The target is a RelE/ParE family toxin from a Campylobacter toxin-antitoxin system.

Target sequence: MNYEIIIDTKPNSFLKKLAKTTPKDFNKIDGFLKRLESIQEPLKLPNCTKLVAFSDNRYRWRLGNHRIIAIIAKNQIQIIHIAKRDEKTYG

Starting nanobody, numbered sequentially along the chain: QVQLQESGGGLVMTGGSLRLSCAVSGRTFSSLAVAWFRQAPGKEREFVSGMLVRIGLTYSADSVKDRFTISRDKTKNTVYLQMNSLKPEDTAVYYCAARDKNLLPGQWPVENLEYWGQGTQVTVSS

Co-folded model of the target and the binder:
Amino acid sequence: MNYEIIIDTKPNSFLKKLAKTTPKDFNKIDGFLKRLESIQEPLKLPNCTKLVAFSDNRYRWRLGNHRIIAIIAKNQIQIIHIAKRDEKTYG
Amino acid sequence: QVQLQESGGGLVMTGGSLRLSCAVSGRTFSSLAVAWFRQAPGKEREFVSGMLVRIGLTYSADSVKDRFTISRDKTKNTVYLQMNSLKPEDTAVYYCAARDKNLLPGQWPVENLEYWGQGTQVTVSS
Repeated sequence: MNYEIIIDTKPNSFLKKLAKTTPKDFNKIDGFLKRLESIQEPLKLPNCTKLVAFSDNRYRWRLGNHRIIAIIAKNQIQIIHIAKRDEKTYG
Repeated sequence: QVQLQESGGGLVMTGGSLRLSCAVSGRTFSSLAVAWFRQAPGKEREFVSGMLVRIGLTYSADSVKDRFTISRDKTKNTVYLQMNSLKPEDTAVYYCAARDKNLLPGQWPVENLEYWGQGTQVTVSS
């Protein structure tokens, strides 16, 4: 089953800024989001961790200098946060 | 496989408006960089406006940035070019083009686009 990637306003704005300021990091993250859309089990990737402290279905991927936080539904990965390492995140 | 089909071209008076559509089929729409190019008779094909579809980040050539707006409708897998305040010098064949990899800001040369539509004629009369 393939997932649709939905990006919330704040992480979308982060990505727009990153595309202008740090294009190599932007390309790495965007390529990873494309990969998440194409693979069967994105939650089983070795860089993925379920954030069990939250009551929703929340997961984190570590990707280079960044962390990506999402809430997972049946057909959907909703990106709620993207942050550089050493910044506060949802987990 | 990505297929692009332009529509919306035609004849319009100076100062008028047109909206071009680029219907995208095949691979995932959100992963594409999509751009409009144009070619006037006797001239090279030139960049007009482009978009990274996933995040909605847009770029436009300086000659059109105040008059043309690129947009998308993800539910219809379609990219639009709204052209306002048209001038005779905007007369050209307009092409929709796409790449299945991101382009960096300012990197929209013709050779970086992988897929091309057939083009739609826009003619702006005095």

Every structure and outcome here is a computational prediction, and none comes from an assay.

The first edit is R54->G, in the binder's CDR2. The arginine lies against the target's I7 and L33 and forms salt bridges with its D30 and E37. Once this edit is made, the binder is predicted to grip the target far more loosely than the parent, the best design so far. The variant has no reliable docked position. Glycine removes both the charge and the greasy stem of arginine and loosens the backbone, so any of these could be responsible.

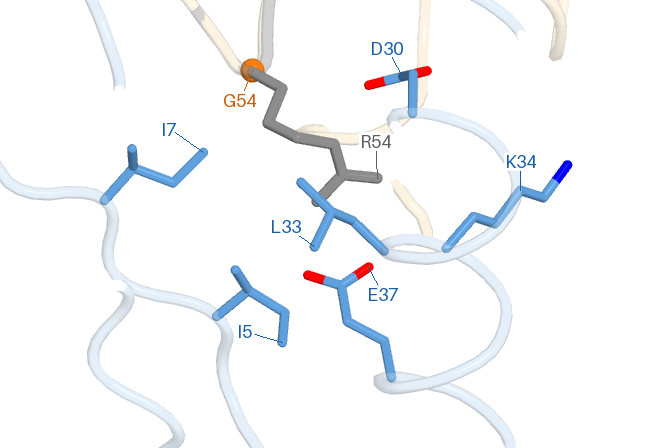
R54->G laid onto the parent's pose near target I7, D30, L33 and E37, with the old side chain in gray, the new one in orange and target residues in blue. Each close-up shows one of several predicted models, with close polar atoms joined by dashes; the discussion ignores those that don't recur across predictions.

R54->M replaces the same arginine with a long, flexible, uncharged side chain. This change decreases the binder's predicted affinity, so the parent stays. Methionine still reaches I7 and L33 and adds K34, but it cannot pair with the two acids. Elsewhere, binder S31 and N102 gain hydrogen bonds to target K34, while D100 loses its hold on that lysine and N102 leaves F26. Hydrophobic contact seems to cover only part of what arginine does.

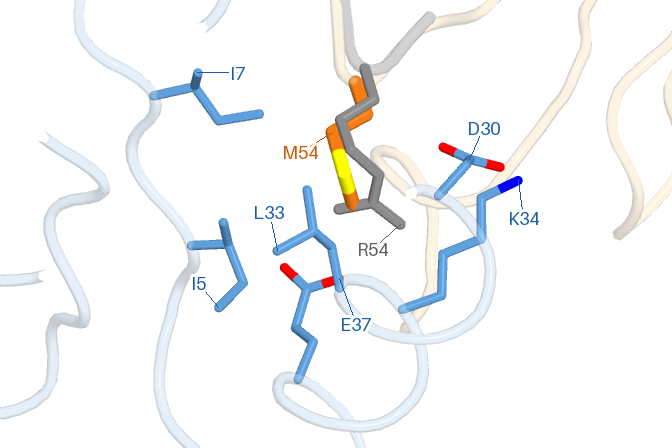
R54->M beside target I7, D30, L33, K34 and E37.

Over in CDR3, the edit is N102->P. The asparagine rests on the target's F26 and hydrogen bonds to D30. With proline in the sequence, predicted affinity is higher, and this variant becomes the parent. The hydrogen bond is gone, but the ring sits against both F26 and D30. Proline restricts the backbone, so it may hold the loop in a useful shape while giving the phenylalanine a nonpolar neighbor.

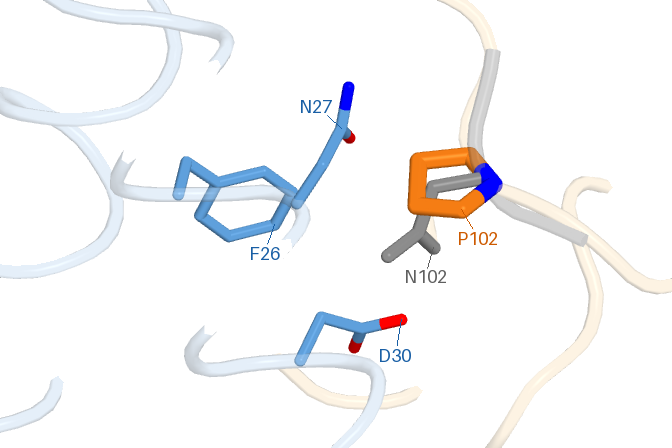
N102->P with target F26, N27 and D30.

R54->I puts a branched hydrophobic residue where the arginine spans the target's I7, L33, D30 and E37. The variant is modelled as a far worse binder than the parent, and it settles into no convincing complex. Isoleucine might look like a good match for I7 and L33, but it is short, bulky near the backbone and uncharged, which probably leaves it unable to serve the whole site.

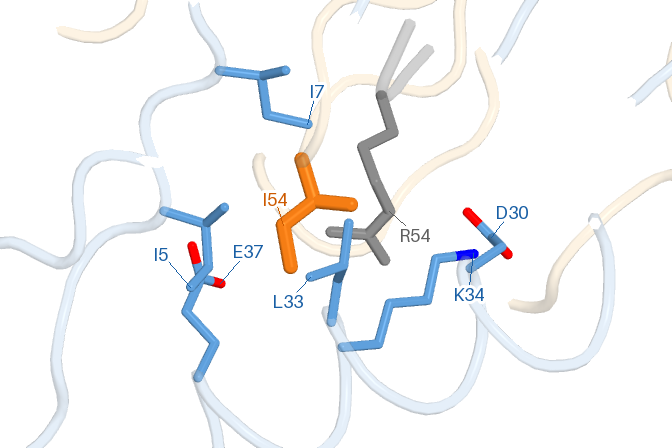
R54->I with target I7, D30, L33 and E37.

R54->L tries isoleucine's isomer in place of that salt-bridging arginine, with the branch one carbon farther out. The prediction is that binding becomes much weaker. Leucine does nestle against the target's I5, I7 and L33, and binder S30 picks up a hydrogen bond to E37. The salt bridges are missing, though, and the extra hydrophobic contact apparently cannot make up for them.

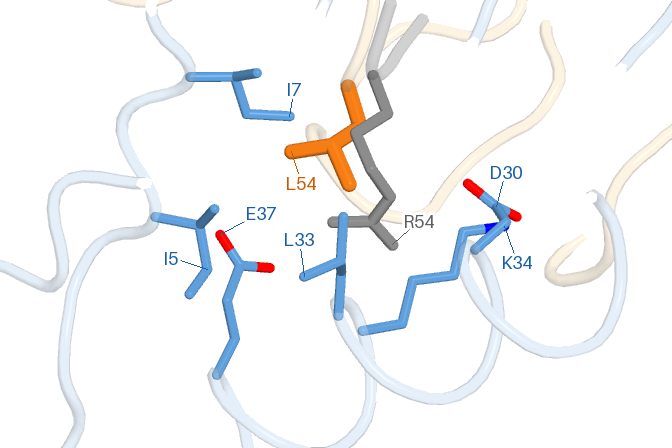
R54->L among target I5, I7, D30, L33 and E37.

The next variant combines S31->T in CDR1 with D100->Y in CDR3. Both original residues meet the target's K34, the serine by simple contact and the aspartate through a salt bridge. Together, the edits sharply impair predicted binding. T31 keeps the contact, and both new residues make hydrogen bonds involving backbone with K34, but the charge pair is gone. That loss is a plausible cause, although the two edits cannot be judged separately.

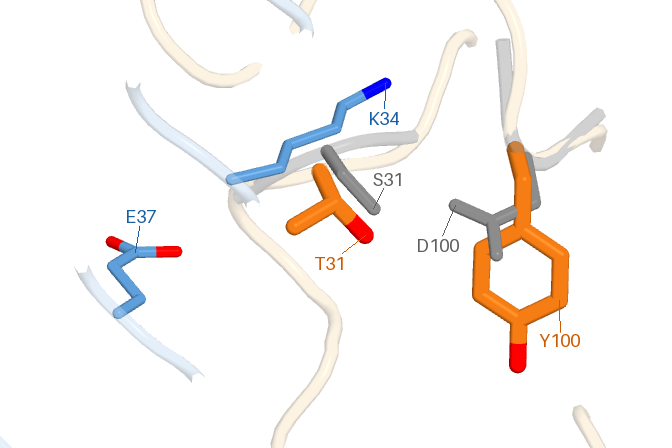
S31->T and D100->Y near target K34 and E37.

P102->S swaps the proline that leans on the target's F26 and D30 for a small polar residue. The binder is now expected to hold the target far more loosely than the parent does. Serine restores a hydrogen bond to D30 but does not cover F26, and binder L104 slips off target P23. Asparagine and serine both offer that hydrogen bond and both trail proline, which suggests that loop shape and nonpolar contact matter more here.

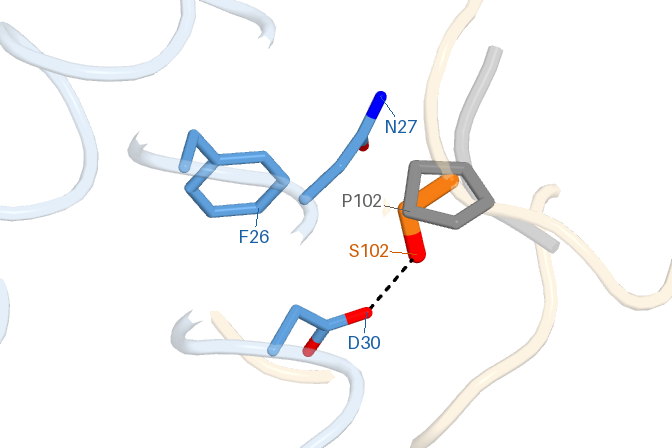
P102->S with target F26, N27 and D30.

S31->E arrives together with G56->F. The serine touches target K34, and the glycine, in CDR2, only grazes K16. The pair greatly decreases predicted affinity, and no trustworthy pose emerges. A glutamate near a lysine sounds sensible, but the target's acidic E37 is also close, and a phenyl ring may not fit where glycine sat. Either edit, or both, could be at fault.

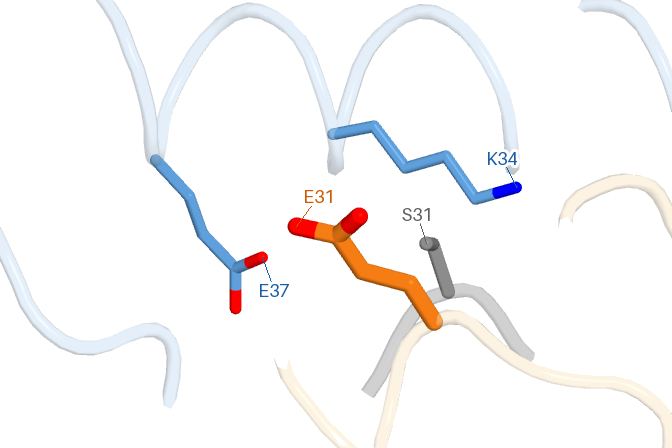
S31->E, one of this variant's two edits, near target K34 and E37.

L104->F enlarges a CDR3 leucine whose only steady partner is the target's P23. Once phenylalanine is in the sequence, computed affinity is higher, making this the new parent. The ring keeps P23 and extends to A19, F26 and N27 on the neighboring helices. A broad, flat side chain seems to fill a largely nonpolar patch that leucine only reaches the edge of.

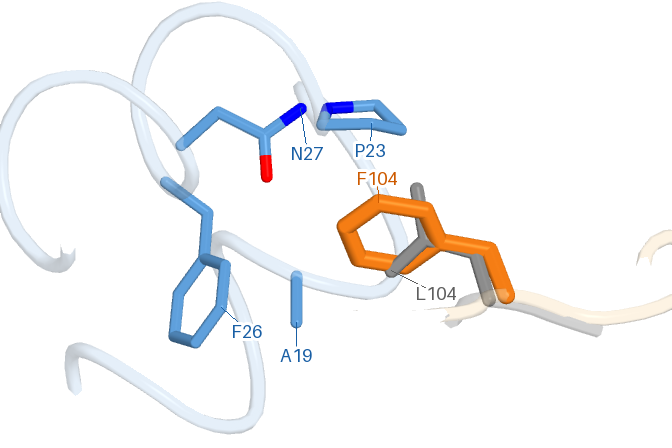
L104->F against target A19, P23, F26 and N27.

Farther along CDR3 come Q107->E and P109->K, at positions with no lasting contact with the target. This variant is predicted to be a better binder than the parent, and both edits are carried forward. Neither new residue makes steady contact either, so the interface does not explain the gain. An effect on the loop's shape or charge is possible, and neither edit can be credited alone.

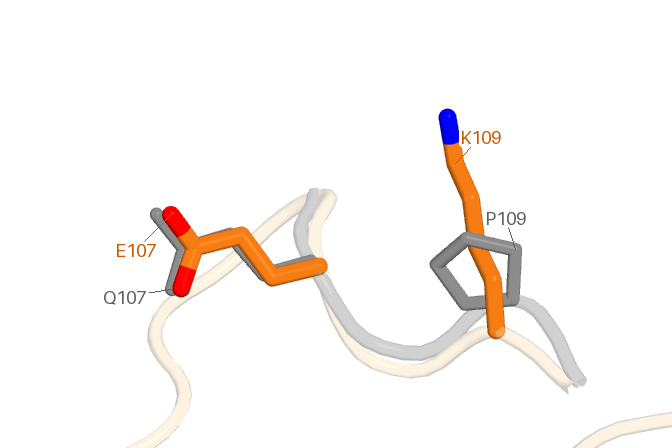
Q107->E and P109->K, with no target residue close enough to be drawn.

R54->G returns, now on a parent with a reworked CDR3, where the arginine still touches target I7 and L33 and pairs with D30 and E37. Adding the edit should make binding far weaker, by this prediction. Once again the binder cannot be placed with any certainty. The gains in CDR3 apparently do not free it from relying on this CDR2 residue.

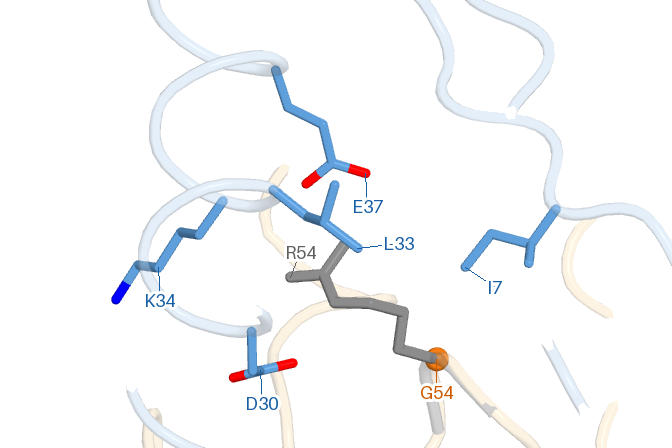
R54->G laid onto the parent's pose, with target I7, D30, L33, K34 and E37.

Another variant pairs S31->E with I55->W. The serine sits by target K34, while the CDR2 isoleucine is tucked among N12, L15, K16 and F26, with a backbone hydrogen bond to N12. The combination severely impairs modelled binding. E31 does form a salt bridge with K34, but the whole pose shifts. W55 lands on I5, I7, L33, K34 and E37 and hydrogen bonds to D30, taking over much of the arginine's site.

The displaced binder R54 loses I7, L33 and D30 and ends up beside the like charge of K34, while binder L57 gains contact with N12. Tryptophan may simply be too large for the isoleucine's niche, though S31->E appears in both this and an earlier poor variant and may share the blame.

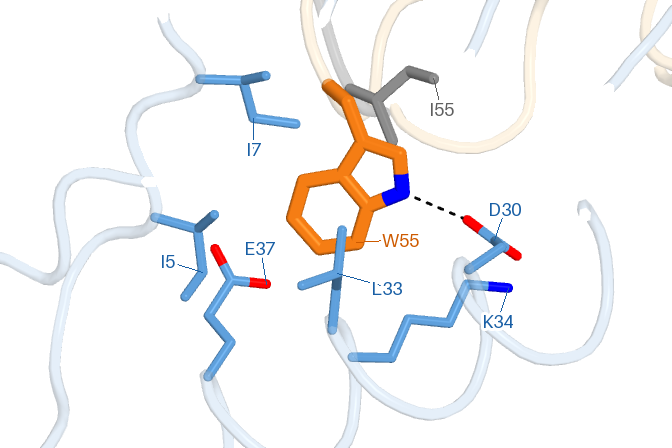
I55->W with the old binder laid onto the new pose, near target I5, I7, D30, L33, K34 and E37.

T28->H changes a CDR1 threonine that has no consistent target partner. The edited binder is predicted to grip about as tightly as the parent, which is kept. Histidine finds no steady partner either, so this position probably lies outside the working interface.

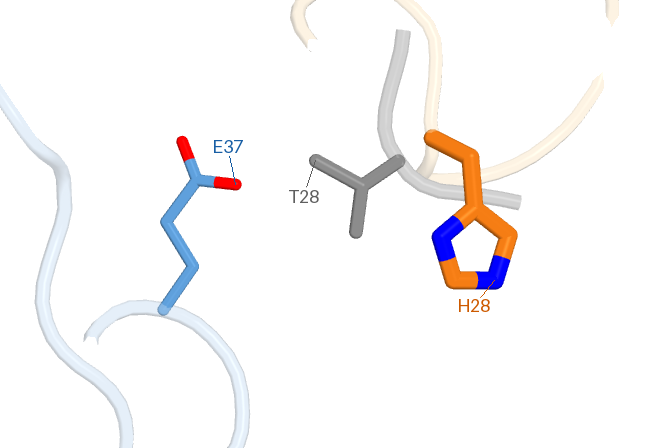
T28->H, with target E37 drawn.

F104->Y adds a hydroxyl to the ring that covers the target's A19, P23, F26 and N27. The change leaves predicted affinity about where it was, and the parent keeps its phenylalanine. Tyrosine holds the same contacts and adds hydrogen bonds to N27 and the backbone of P23, while binder L57 gains contact with target K20. The ring seems to do the useful work, with the new bonds perhaps only repaying the cost of taking polar groups away from water.

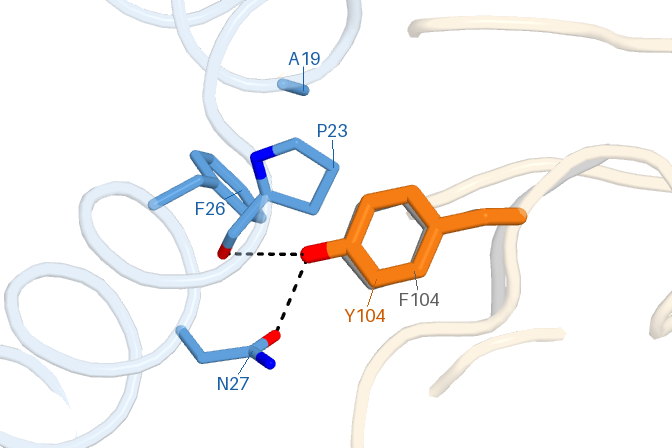
F104->Y against target A19, P23, F26 and N27.

S30->Y and I55->E are made together. The CDR1 serine just brushes target E37, and the isoleucine fills the space among N12, L15, K16 and F26. With both in the sequence, expected affinity is far lower, and the variant has no dependable binding position. Burying a carboxylate against L15 and F26 is likely to be costly even with K16 nearby, but the bulky tyrosine could also contribute.

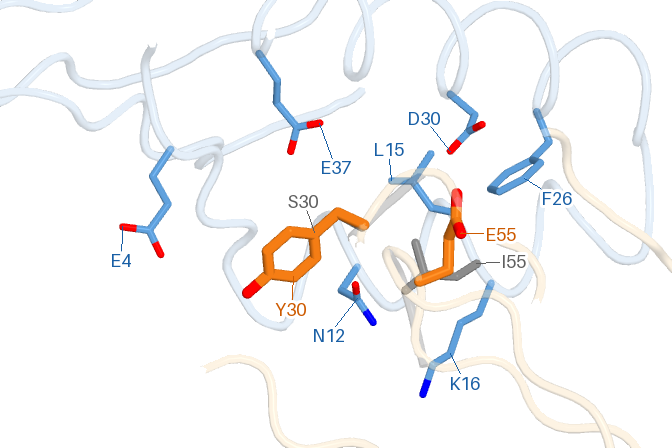
I55->E and S30->Y laid onto the parent's pose, with target N12, L15, K16, F26 and E37.

R54->Y offers an aromatic ring and a hydroxyl in place of the arginine that touches target I7 and L33 and bridges D30 and E37. The variant is computed to be a much worse binder than the parent. Tyrosine keeps the hydrophobic contacts but engages neither acid. Binder D100 also loses its salt bridge to K34, though S31 gains a backbone hydrogen bond there. As with the other replacements, the missing positive charge is a likely cause.

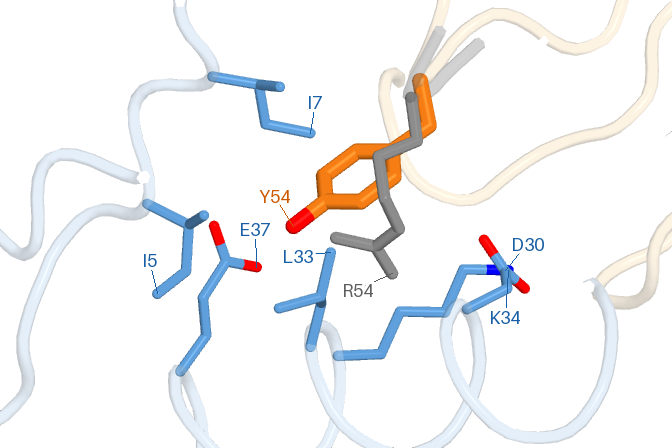
R54->Y with target I7, D30, L33, K34 and E37.

The best design overall carries N102->P, L104->F, Q107->E and P109->K, all in CDR3. It is predicted to bind far better than the starting nanobody, and its interface is modelled with confidence.

Final sequence: QVQLQESGGGLVMTGGSLRLSCAVSGRTFSSLAVAWFRQAPGKEREFVSGMLVRIGLTYSADSVKDRFTISRDKTKNTVYLQMNSLKPEDTAVYYCAARDKPLFPGEWKVENLEYWGQGTQVTVSS

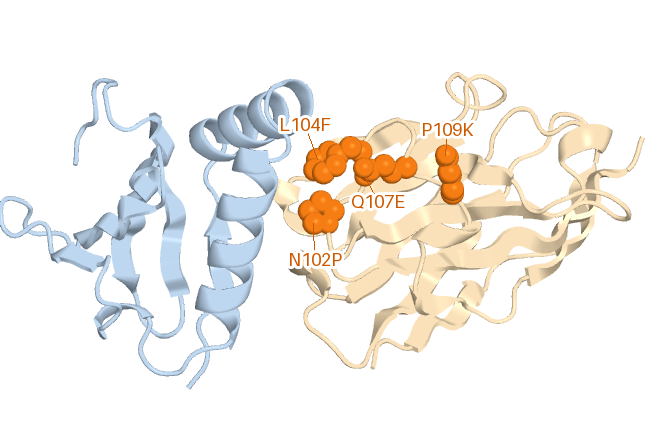
The whole final complex, with the target in pale blue, the binder in pale orange and the side chains that differ from the start as orange spheres.

Against this mostly helical face of the toxin, the predictions favor arginine at binder position 54 above all. Its stem meets target I7 and L33 while its charged tip pairs with D30 and E37. Every replacement tried does worse, and flexible methionine loses the least. Next door, they favor keeping I55 in its niche by L15 and F26, flanked by binder L52 on F26 and L57 on K16. They also favor keeping a small S31 and an acidic D100 by target K34, although the evidence for positions 31, 55 and 100 comes only from paired edits.

In CDR3, the predictions favor proline at 102 against F26 and D30, and an aromatic ring at 104 over A19, P23, F26 and N27, where phenylalanine and tyrosine do about equally well. E107 and K109 help as a pair, for reasons the contacts do not reveal. The moves they discourage are removing the charge at 54, trading the proline for a small polar residue and, more tentatively, putting bulk or charge at 55 or bulk at 56. An extra hydrogen bond is not enough by itself to improve predicted binding here.